Substitutions in a minibinder against a bacterial ester cyclase

The target was a bacterial ester cyclase.

Target sequence: MAIALTLVTGCKKAEPPLDTAKLREFASDYAAAWSSQNPERVAARFTPAGSLAVNDGEPAIGREAIAAKVKQVMTDFPDLSLKMDELSFFKGDIDFHWTLSGRNTGPGGTGKAVKFSGYEEWTLAPDGLLATVNRYYDEDDYQHQLAVGVVRTR

Starting binder sequence: MVKFRPVDIEDLPVIVRIRAKRAYEKGDRNSVFKFNGRYYFVLPDGEVVIVDDLDEELLKEFIETFEPYAEEGEDFSELLRELEELLKEVRR

Here is the predicted structure of the unmutated complex.
């Protein structure tokens, strides 16, 4: 309710301020969704036409495609955990920093544990849901962890 | 004096290395981003500068440092434009 007084500022475009407390809460829920073994919970954080791309690969567009992509990761890692390390805001950019861990014990897996960090570039729709997510991490490091089977975390 | 320092890319946190590599390889040059309370400037030649405290004085020094090079290439003109926009944000 304490919002009425900032409406008459300067010559700048009338854009509402970013509510960082609400966005951090949303990001926490997003990380929990990735850790929930429920791919529809992750997809529900996106707009119906939202997109998820990984390392500049082919984007998954729409909640059904996003859920399918997330389901594959959750199937590969039945104990998948994604932790929010930081949510940062700078120059209108929203960057979600994360650490992912799990064991590749799903069908066809190697049984090897992985633990690695990356980030996501977020664009929000006016309703506060994710319009686009671009995820980035060191793919060579990930593939190495999958193949070698060396447990690096303690 | 200016509170910035260049660093070897191998000494950067993994997240910073990923972002710097992406910026350089994809032509997303002159990237300025924030991670873990620090600001990172990816220069046109791919070097990374760490800034612990982004303030008006530091931004003015960057602008003054790179302004003479604006006509040497589009990369420096883009960097200067980004720095000028950051200066407006800091003054706000």
């Amino acid at each position: 309710m304490a919002i009425a007084l900032t409406l008459v500022t300067g010559c700048k475009k009338a854009e509402p301020p970013l509510d960082t407390a609400k966005l951090r809460e949303f990001a926490s829920d997003y990380a929990a969704a990735w850790s929930s073994q429920n791919p529809e919970r992750v997809a529900a954080r996106f707009t119906p036409a939202g997109s998820l791309a990984v390392n500049d690969g082919e984007p998954a567009i729409g909640r059904e495609a996003i859920a399918a992509k997330v389901k594959q990761v959750m199937t590969d890692f039945p104990d998948l955990s994604l932790k929010m390390d930081e949510l940062s805001f700078f120059k209108g950019d929203i960057d979600f920093h994360w650490t992912l861990s799990g064991r590749n014990t799903g069908p066809g897996g190697t049984g090897k544990a992985v633990k690695f960090s990356g980030y996501e570039e977020w664009t929000l729709a006016p309703d506060g849901l994710l319009a686009t997510v671009n995820r980035y991490y060191d793919e060579d490091d990930y593939q190495h962890q999958l193949a070698v089977g060396v447990v690096r975390t303690r | 004096m200016v509170k910035f320092r260049p660093v070897d890319i191998e000494d950067l946190p993994v997240i910073v290395r990923i972002r710097a590599k992406r910026a350089y390889e994809k032509g997303d040059r002159n990237s300025v981003f924030k991670f873990n309370g620090r600001y990172y400037f990816v220069l046109p030649d791919g070097e990374v500068v760490i800034v612990d405290d982004l303030d008006e004085e530091l931004l003015k020094e960057f602008i003054e440092t790179f302004e003479p090079y604006a006509e040497e290439g589009e990369d420096f003109s883009e960097l200067l434009r980004e720095l000028e926009e950051l200066l407006k944000e800091v003054r706000r």

All structures and binding effects described here were predicted by computation, and none was measured.

Trial 1 made p.Arg22Met in the binder's first helix. The starting design, which served as the first baseline, had no reliable placement on the target, so Arg22 had no assignable contacts. The mutant's predicted classification was affinity-reducing. It also lacked a reliable placement, leaving no contacts to explain the result.

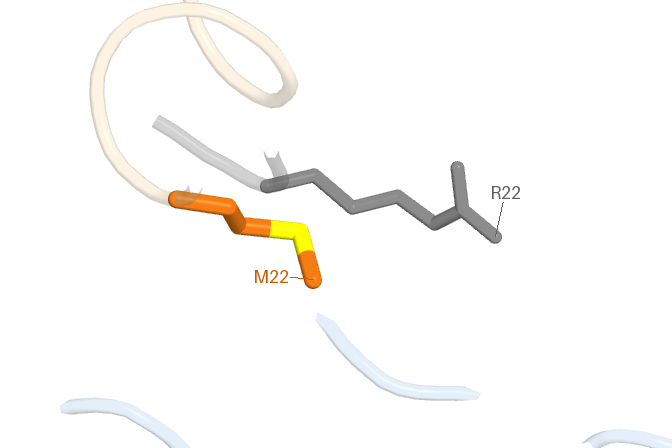
p.Arg22Met, with the old binder overlaid on the new pose and no target residue near enough to draw; close-ups show old side chains gray, new ones orange and target residues blue. Here and below, any dashes link polar atoms that lie close in one sampled model; some don't hold up in repeat predictions, and the text doesn't count them.

Trial 2 made p.Arg19Val in the same helix, again at a residue without known partners. According to the structural model, it decreased binding. The pose remained uncertain and the cause unclear.

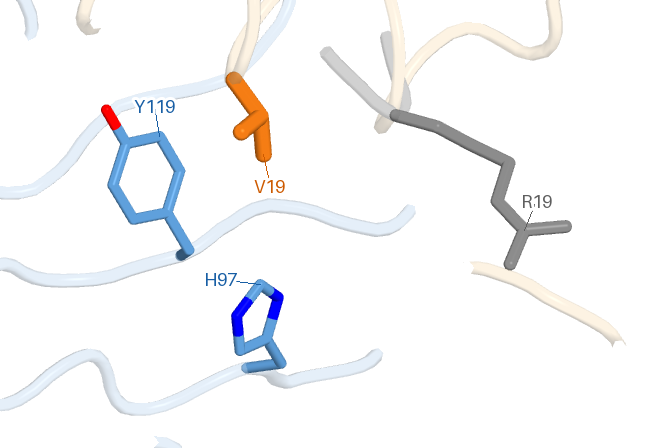
p.Arg19Val with target His97 and Tyr119, the old binder overlaid on the new pose.

Trial 3 made p.Lys60Asp in the second helix, where the lysine's contacts were likewise unknown. The predicted interaction was reinforced, and this design became the baseline. It had a defined pose, but Asp60 made no consistent target contact, so no direct interaction explained the benefit of reversing the charge.

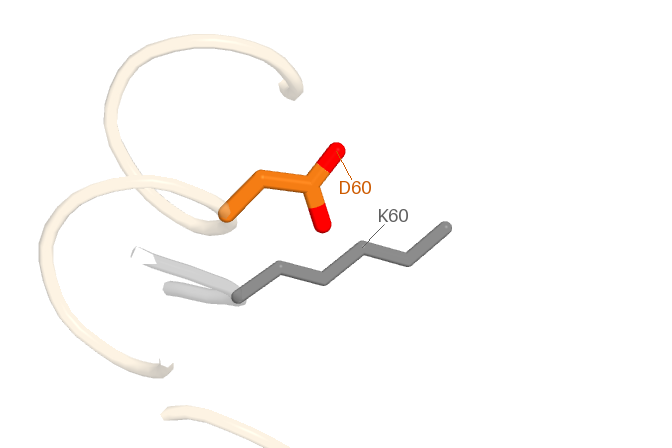
p.Lys60Asp, with no target residue near enough to draw.

Trial 4 combined p.Phe33Leu and p.Phe35Pro in the second strand with p.Glu89Asn in the third helix. Phe33 had grazed target Phe90, Phe35 had rested against target His97, and Glu89 had no regular partner. The mutant was classified as affinity-reducing in the prediction, and its pose became uncertain. Proline lacks a backbone NH and may have disrupted the strand, but the three effects could not be separated.

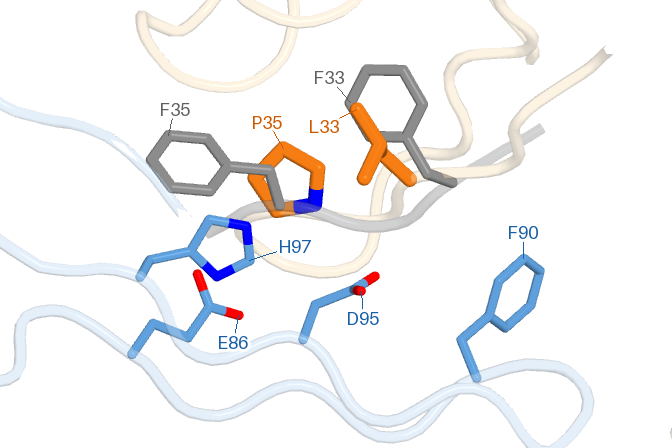
p.Phe33Leu and p.Phe35Pro with target Glu86, Phe90, Asp95 and His97, the variant overlaid on the earlier pose.

Trial 5 made p.Asn36Ala at a loop residue whose backbone hydrogen-bonded to target Glu86. In the model, binding was essentially unaffected, and the baseline stayed. The pose shifted but the bond survived, as suited a contact that needed no side chain.

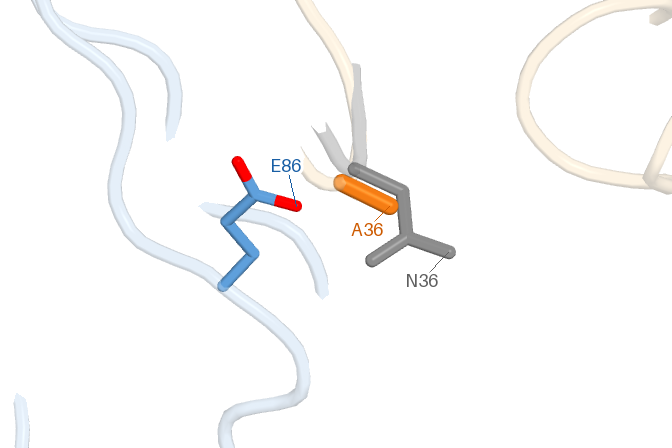
p.Asn36Ala with target Glu86.

Trial 6 made p.Arg22Gln. Arg22 had formed a salt bridge with target Glu121 and both hydrogen-bonded to and lay against target Tyr136. The substitution severely undermined the predicted interaction, and no reliable pose remained. Glutamine is polar but shorter and neutral, which suggested that arginine's charge and reach mattered.

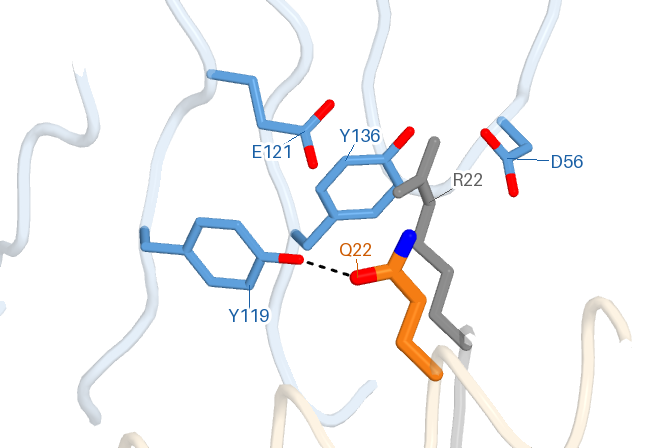
p.Arg22Gln with target Asp56, Tyr119, Glu121 and Tyr136.

Trial 7 made p.Ile50Val in the fourth strand, at a residue with no persistent target contact. Its predicted classification was affinity-neutral, and it was not retained. Val50 also stayed out of the interface, although the pose moved and binder Ile18 lost contact with target Tyr119.

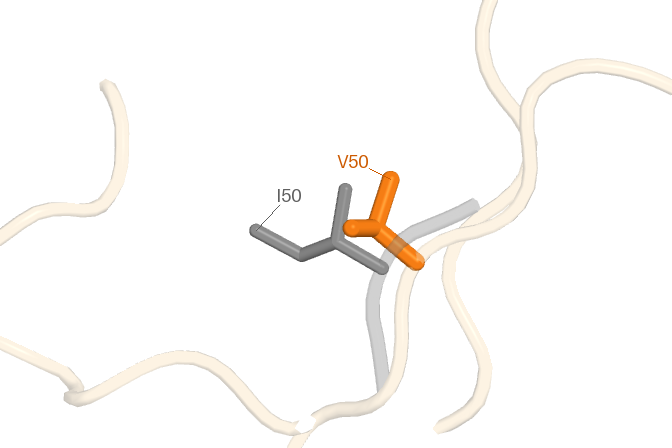
p.Ile50Val, with no target residue near enough to draw.

Trial 8 made p.Phe33Trp, enlarging the strand residue that brushed target Phe90. According to the model, binding decreased. The binder no longer settled into a dependable pose. Since Phe33 had contributed little direct contact, the larger ring may have disturbed the binder's own packing.

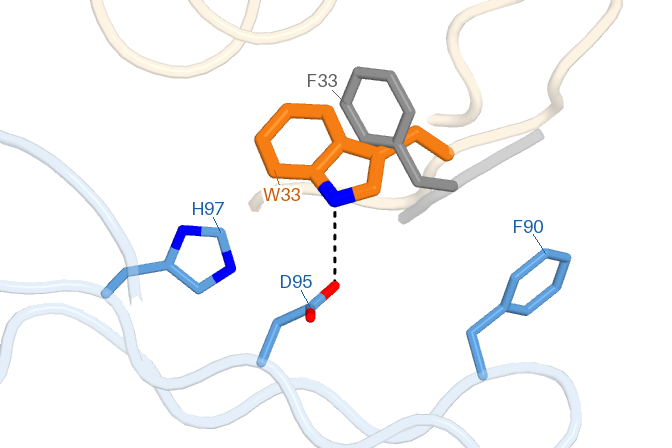
p.Phe33Trp with target Phe90, Asp95 and His97.

Trial 9 combined p.Val14Glu and p.Ile15Ser in the first helix with p.Asn30Lys in a loop. Val14 had no regular partner, Ile15 had lain against target Ser117 and Gly118, and Asn30 had just reached target Asp93. The predicted interaction was greatly reinforced, and all three entered the baseline.

In a shifted pose, Glu14 contacted target Phe116 and Ser117 and hydrogen-bonded to the Ser117 backbone, despite the nearby negative charge of target Asp141. Ser15 kept the isoleucine's contacts and added packing and a hydrogen bond with target His97. Lys30 formed a salt bridge with target Asp93 and a hydrogen bond to the target's Lys91 backbone. Binder Lys34 also gained a backbone hydrogen bond to target Ser88. Polar groups plausibly suited this exposed sheet, though no single substitution could be credited.

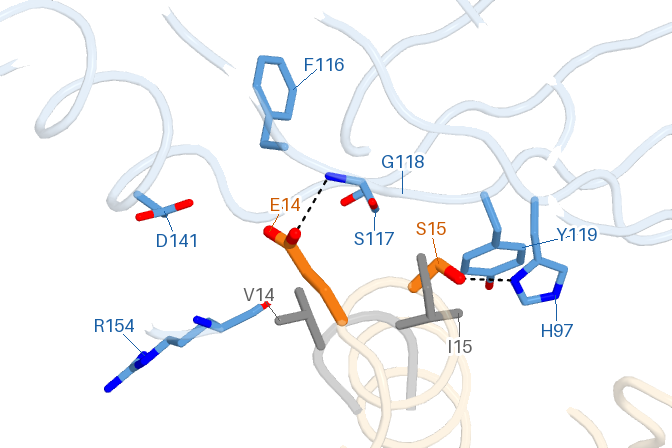
p.Ile15Ser and p.Val14Glu with target residues including His97, Phe116, Ser117, Gly118 and Asp141.

Trial 10 made p.Arg19Tyr. This helix arginine had paired with target Asp95 and rested on target Tyr119. The mutant was predicted to be affinity-reducing. Tyr19 kept the Tyr119 contact but could not form the salt bridge, and binder Arg22 lost its own contact with Tyr119. Like valine earlier, tyrosine removed a positive charge, the likely cost.

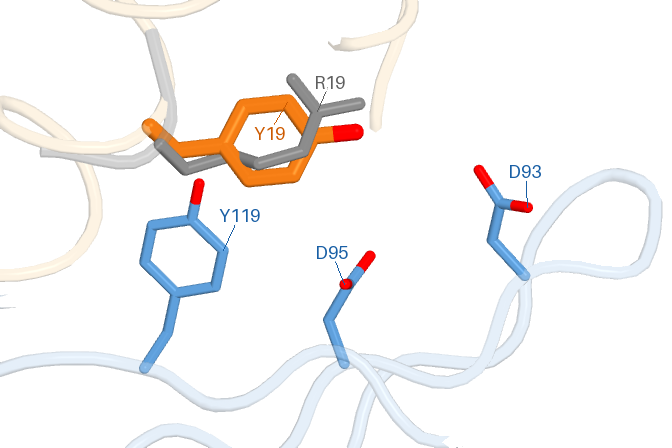
p.Arg19Tyr with target Asp93, Asp95 and Tyr119.

Trial 11 made p.Ile18Met at a helix residue seated against target Tyr119, Tyr136 and Tyr137. The model showed binding about unchanged, and isoleucine stayed. Met18 kept Tyr119 and Tyr137 and exchanged Tyr136 for target Asp138. The aromatic patch apparently accepted either hydrophobic side chain.

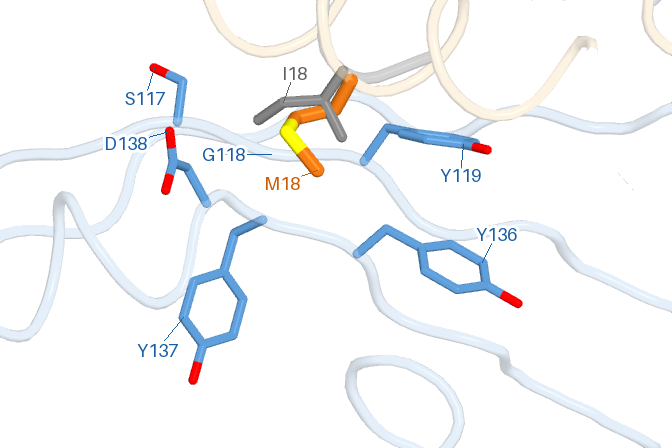
p.Ile18Met with target residues including Tyr119, Tyr136, Tyr137 and Asp138.

Trial 12 made p.Lys30Tyr, replacing the loop residue that paired with target Asp93 and bonded to the target's Lys91 backbone. The predicted interaction was largely undisturbed, and lysine was kept. Tyr30 contacted and hydrogen-bonded to target Glu121, while binder Arg29 took up a salt bridge with Asp93, perhaps compensating for the missing lysine.

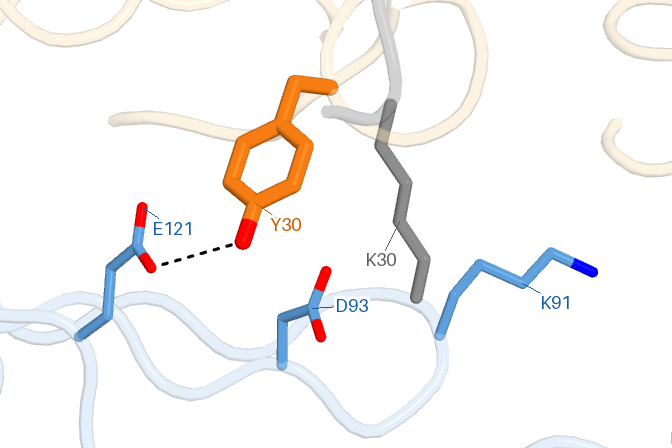
p.Lys30Tyr with target Lys91, Asp93 and Glu121.

Trial 13 combined p.Glu14Thr, p.Phe33Tyr and p.Asn36Phe. Glu14 had engaged target Phe116 and Ser117, Phe33 had skimmed target Phe90, and Asn36 had lightly touched target Glu86 and Ser88. The predicted classification was strongly affinity-reducing. The pose shifted: Thr14 kept only packing against Ser117, Tyr33 had no lasting contact, and Phe36 met target Asp85. Binder Asp60 also lost a salt bridge with target Lys91. Losing the hydrogen bond from Glu14 may have contributed, but the substitutions were not tested separately.

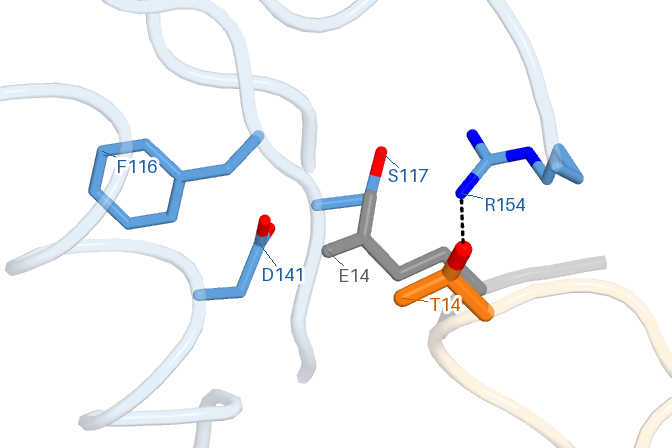
p.Glu14Thr with target Phe116, Ser117, Asp141 and Arg154.

Trial 14 made p.Asp55Pro at a loop position with no consistent target partner. Modelled binding was essentially unaffected, so the baseline stayed. Pro55 made no regular contact either. Binder Lys26 lost a salt bridge with target Asp56, as it had in trials 11 and 12, suggesting that this pairing was dispensable.

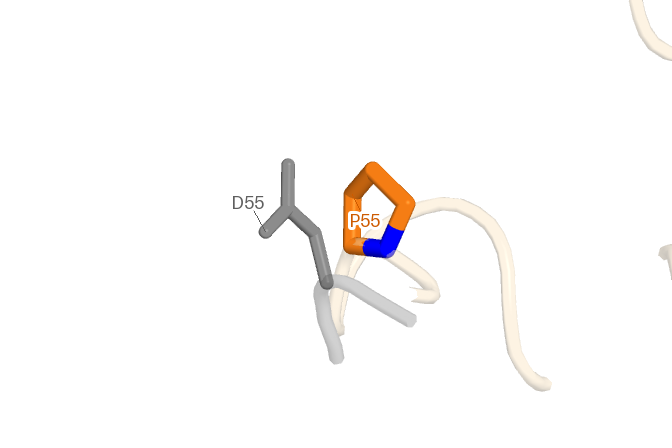
p.Asp55Pro, with no target residue near enough to draw.

Trial 15 made p.Asn36Ala on the current baseline, where Asn36 only grazed target Glu86 and Ser88. The predicted interaction was reinforced, and the substitution was carried forward. Ala36 made the same light contacts. Elsewhere, binder Leu86 gained packing against target Phe90 and Lys91, while binder Leu59 left Phe90 and binder Arg22 lost its hydrogen bond to target Tyr136. The benefit seemed indirect and, given the neutral result in trial 5, dependent on the surrounding sequence.

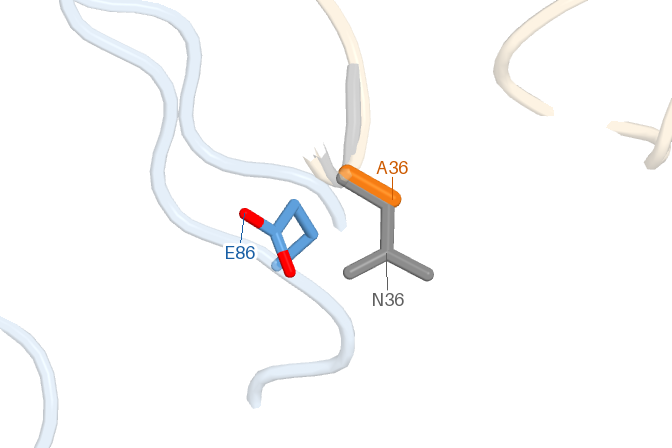
p.Asn36Ala with target Glu86.

Trial 16 made p.Arg22Phe. Arg22 now formed a salt bridge with target Asp56 and lay against target Tyr119 and Tyr136. The mutant's predicted classification was affinity-reducing. Phe22 retained only Tyr136, and binder Lys30 replaced Arg29 as the partner of target Glu121. Methionine, glutamine and phenylalanine had all fared worse than arginine, consistent with a need for positive charge here.

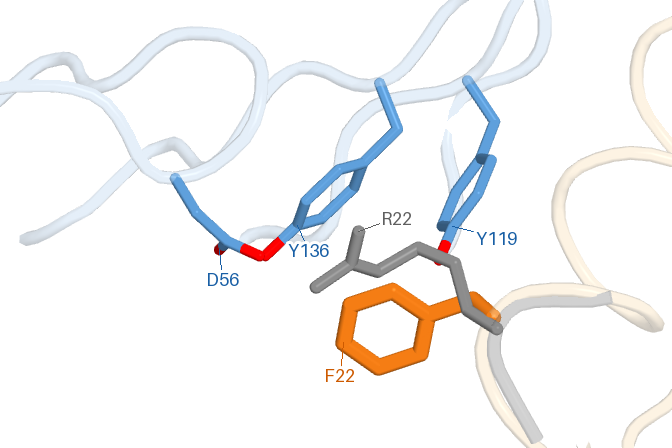
p.Arg22Phe with target Asp56, Tyr119 and Tyr136.

Trial 17 combined p.Phe35Tyr with p.Leu59Ile and p.Ile63Val in the second helix. Phe35 had rested against target Glu86 and His97, while the other two had no stable contacts. According to the model, binding decreased. Tyr35 kept both partners, and in a shifted pose Ile59 reached target Phe90 and Val63 reached target Lys91. Binder Leu86 lost both of those residues, so the new contacts may have been a poor exchange, though no one substitution could be blamed.

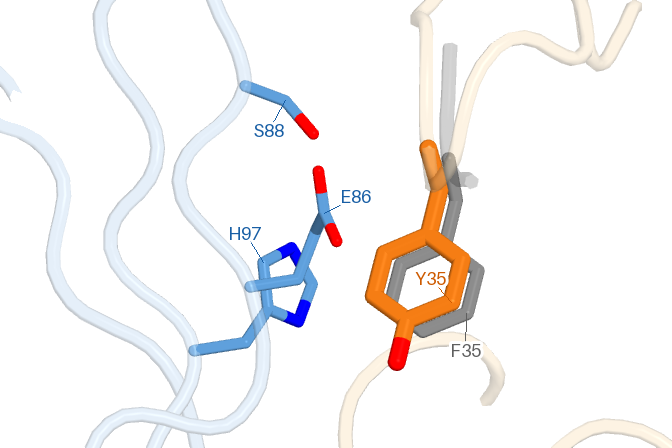
p.Phe35Tyr with target Glu86, Ser88 and His97.

The best design came from trial 15 and carried p.Val14Glu, p.Ile15Ser, p.Asn30Lys, p.Asn36Ala and p.Lys60Asp. It was predicted to bind far better than the start, with a confidently modelled interface.

Final binder sequence: MVKFRPVDIEDLPESVRIRAKRAYEKGDRKSVFKFAGRYYFVLPDGEVVIVDDLDEELLDEFIETFEPYAEEGEDFSELLRELEELLKEVRR

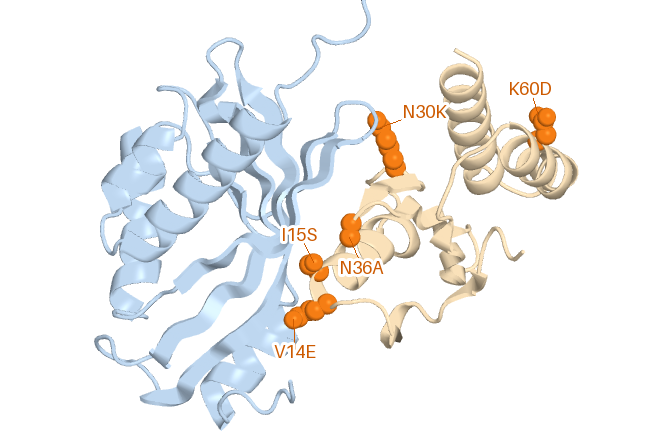
The final complex, with the target pale blue, the binder pale orange and side chains that differ from the start as orange spheres.

Overall, the predictions favored a binder whose first helix lay across the target's sheet. Binder Glu14 and the small, polar Ser15 supplied hydrogen bonds to target Ser117 and His97, respectively. A hydrophobic side chain at binder position 18, isoleucine or methionine, covered the tyrosine patch around target Tyr119. Arginine was preferred at binder positions 19 and 22, where long, positive side chains could lie against tyrosines and reach nearby acids. Binder Arg29 and Lys30 paired with target Glu121 and Asp93, although position 30 also tolerated tyrosine.

Alongside the helix, the favored design bonded the backbone of binder Lys34 to target Ser88, set binder Phe35 against target Glu86 and His97, and gathered binder Val32, Lys34, Tyr39 and Leu86 around target Phe90. Alanine at binder position 36 and aspartate at 60 helped without an evident direct role. The predictions disfavored removing the charge from binder Arg19 or Arg22, enlarging Phe33 to tryptophan, and every combination that altered Phe33 or Phe35 in the second strand.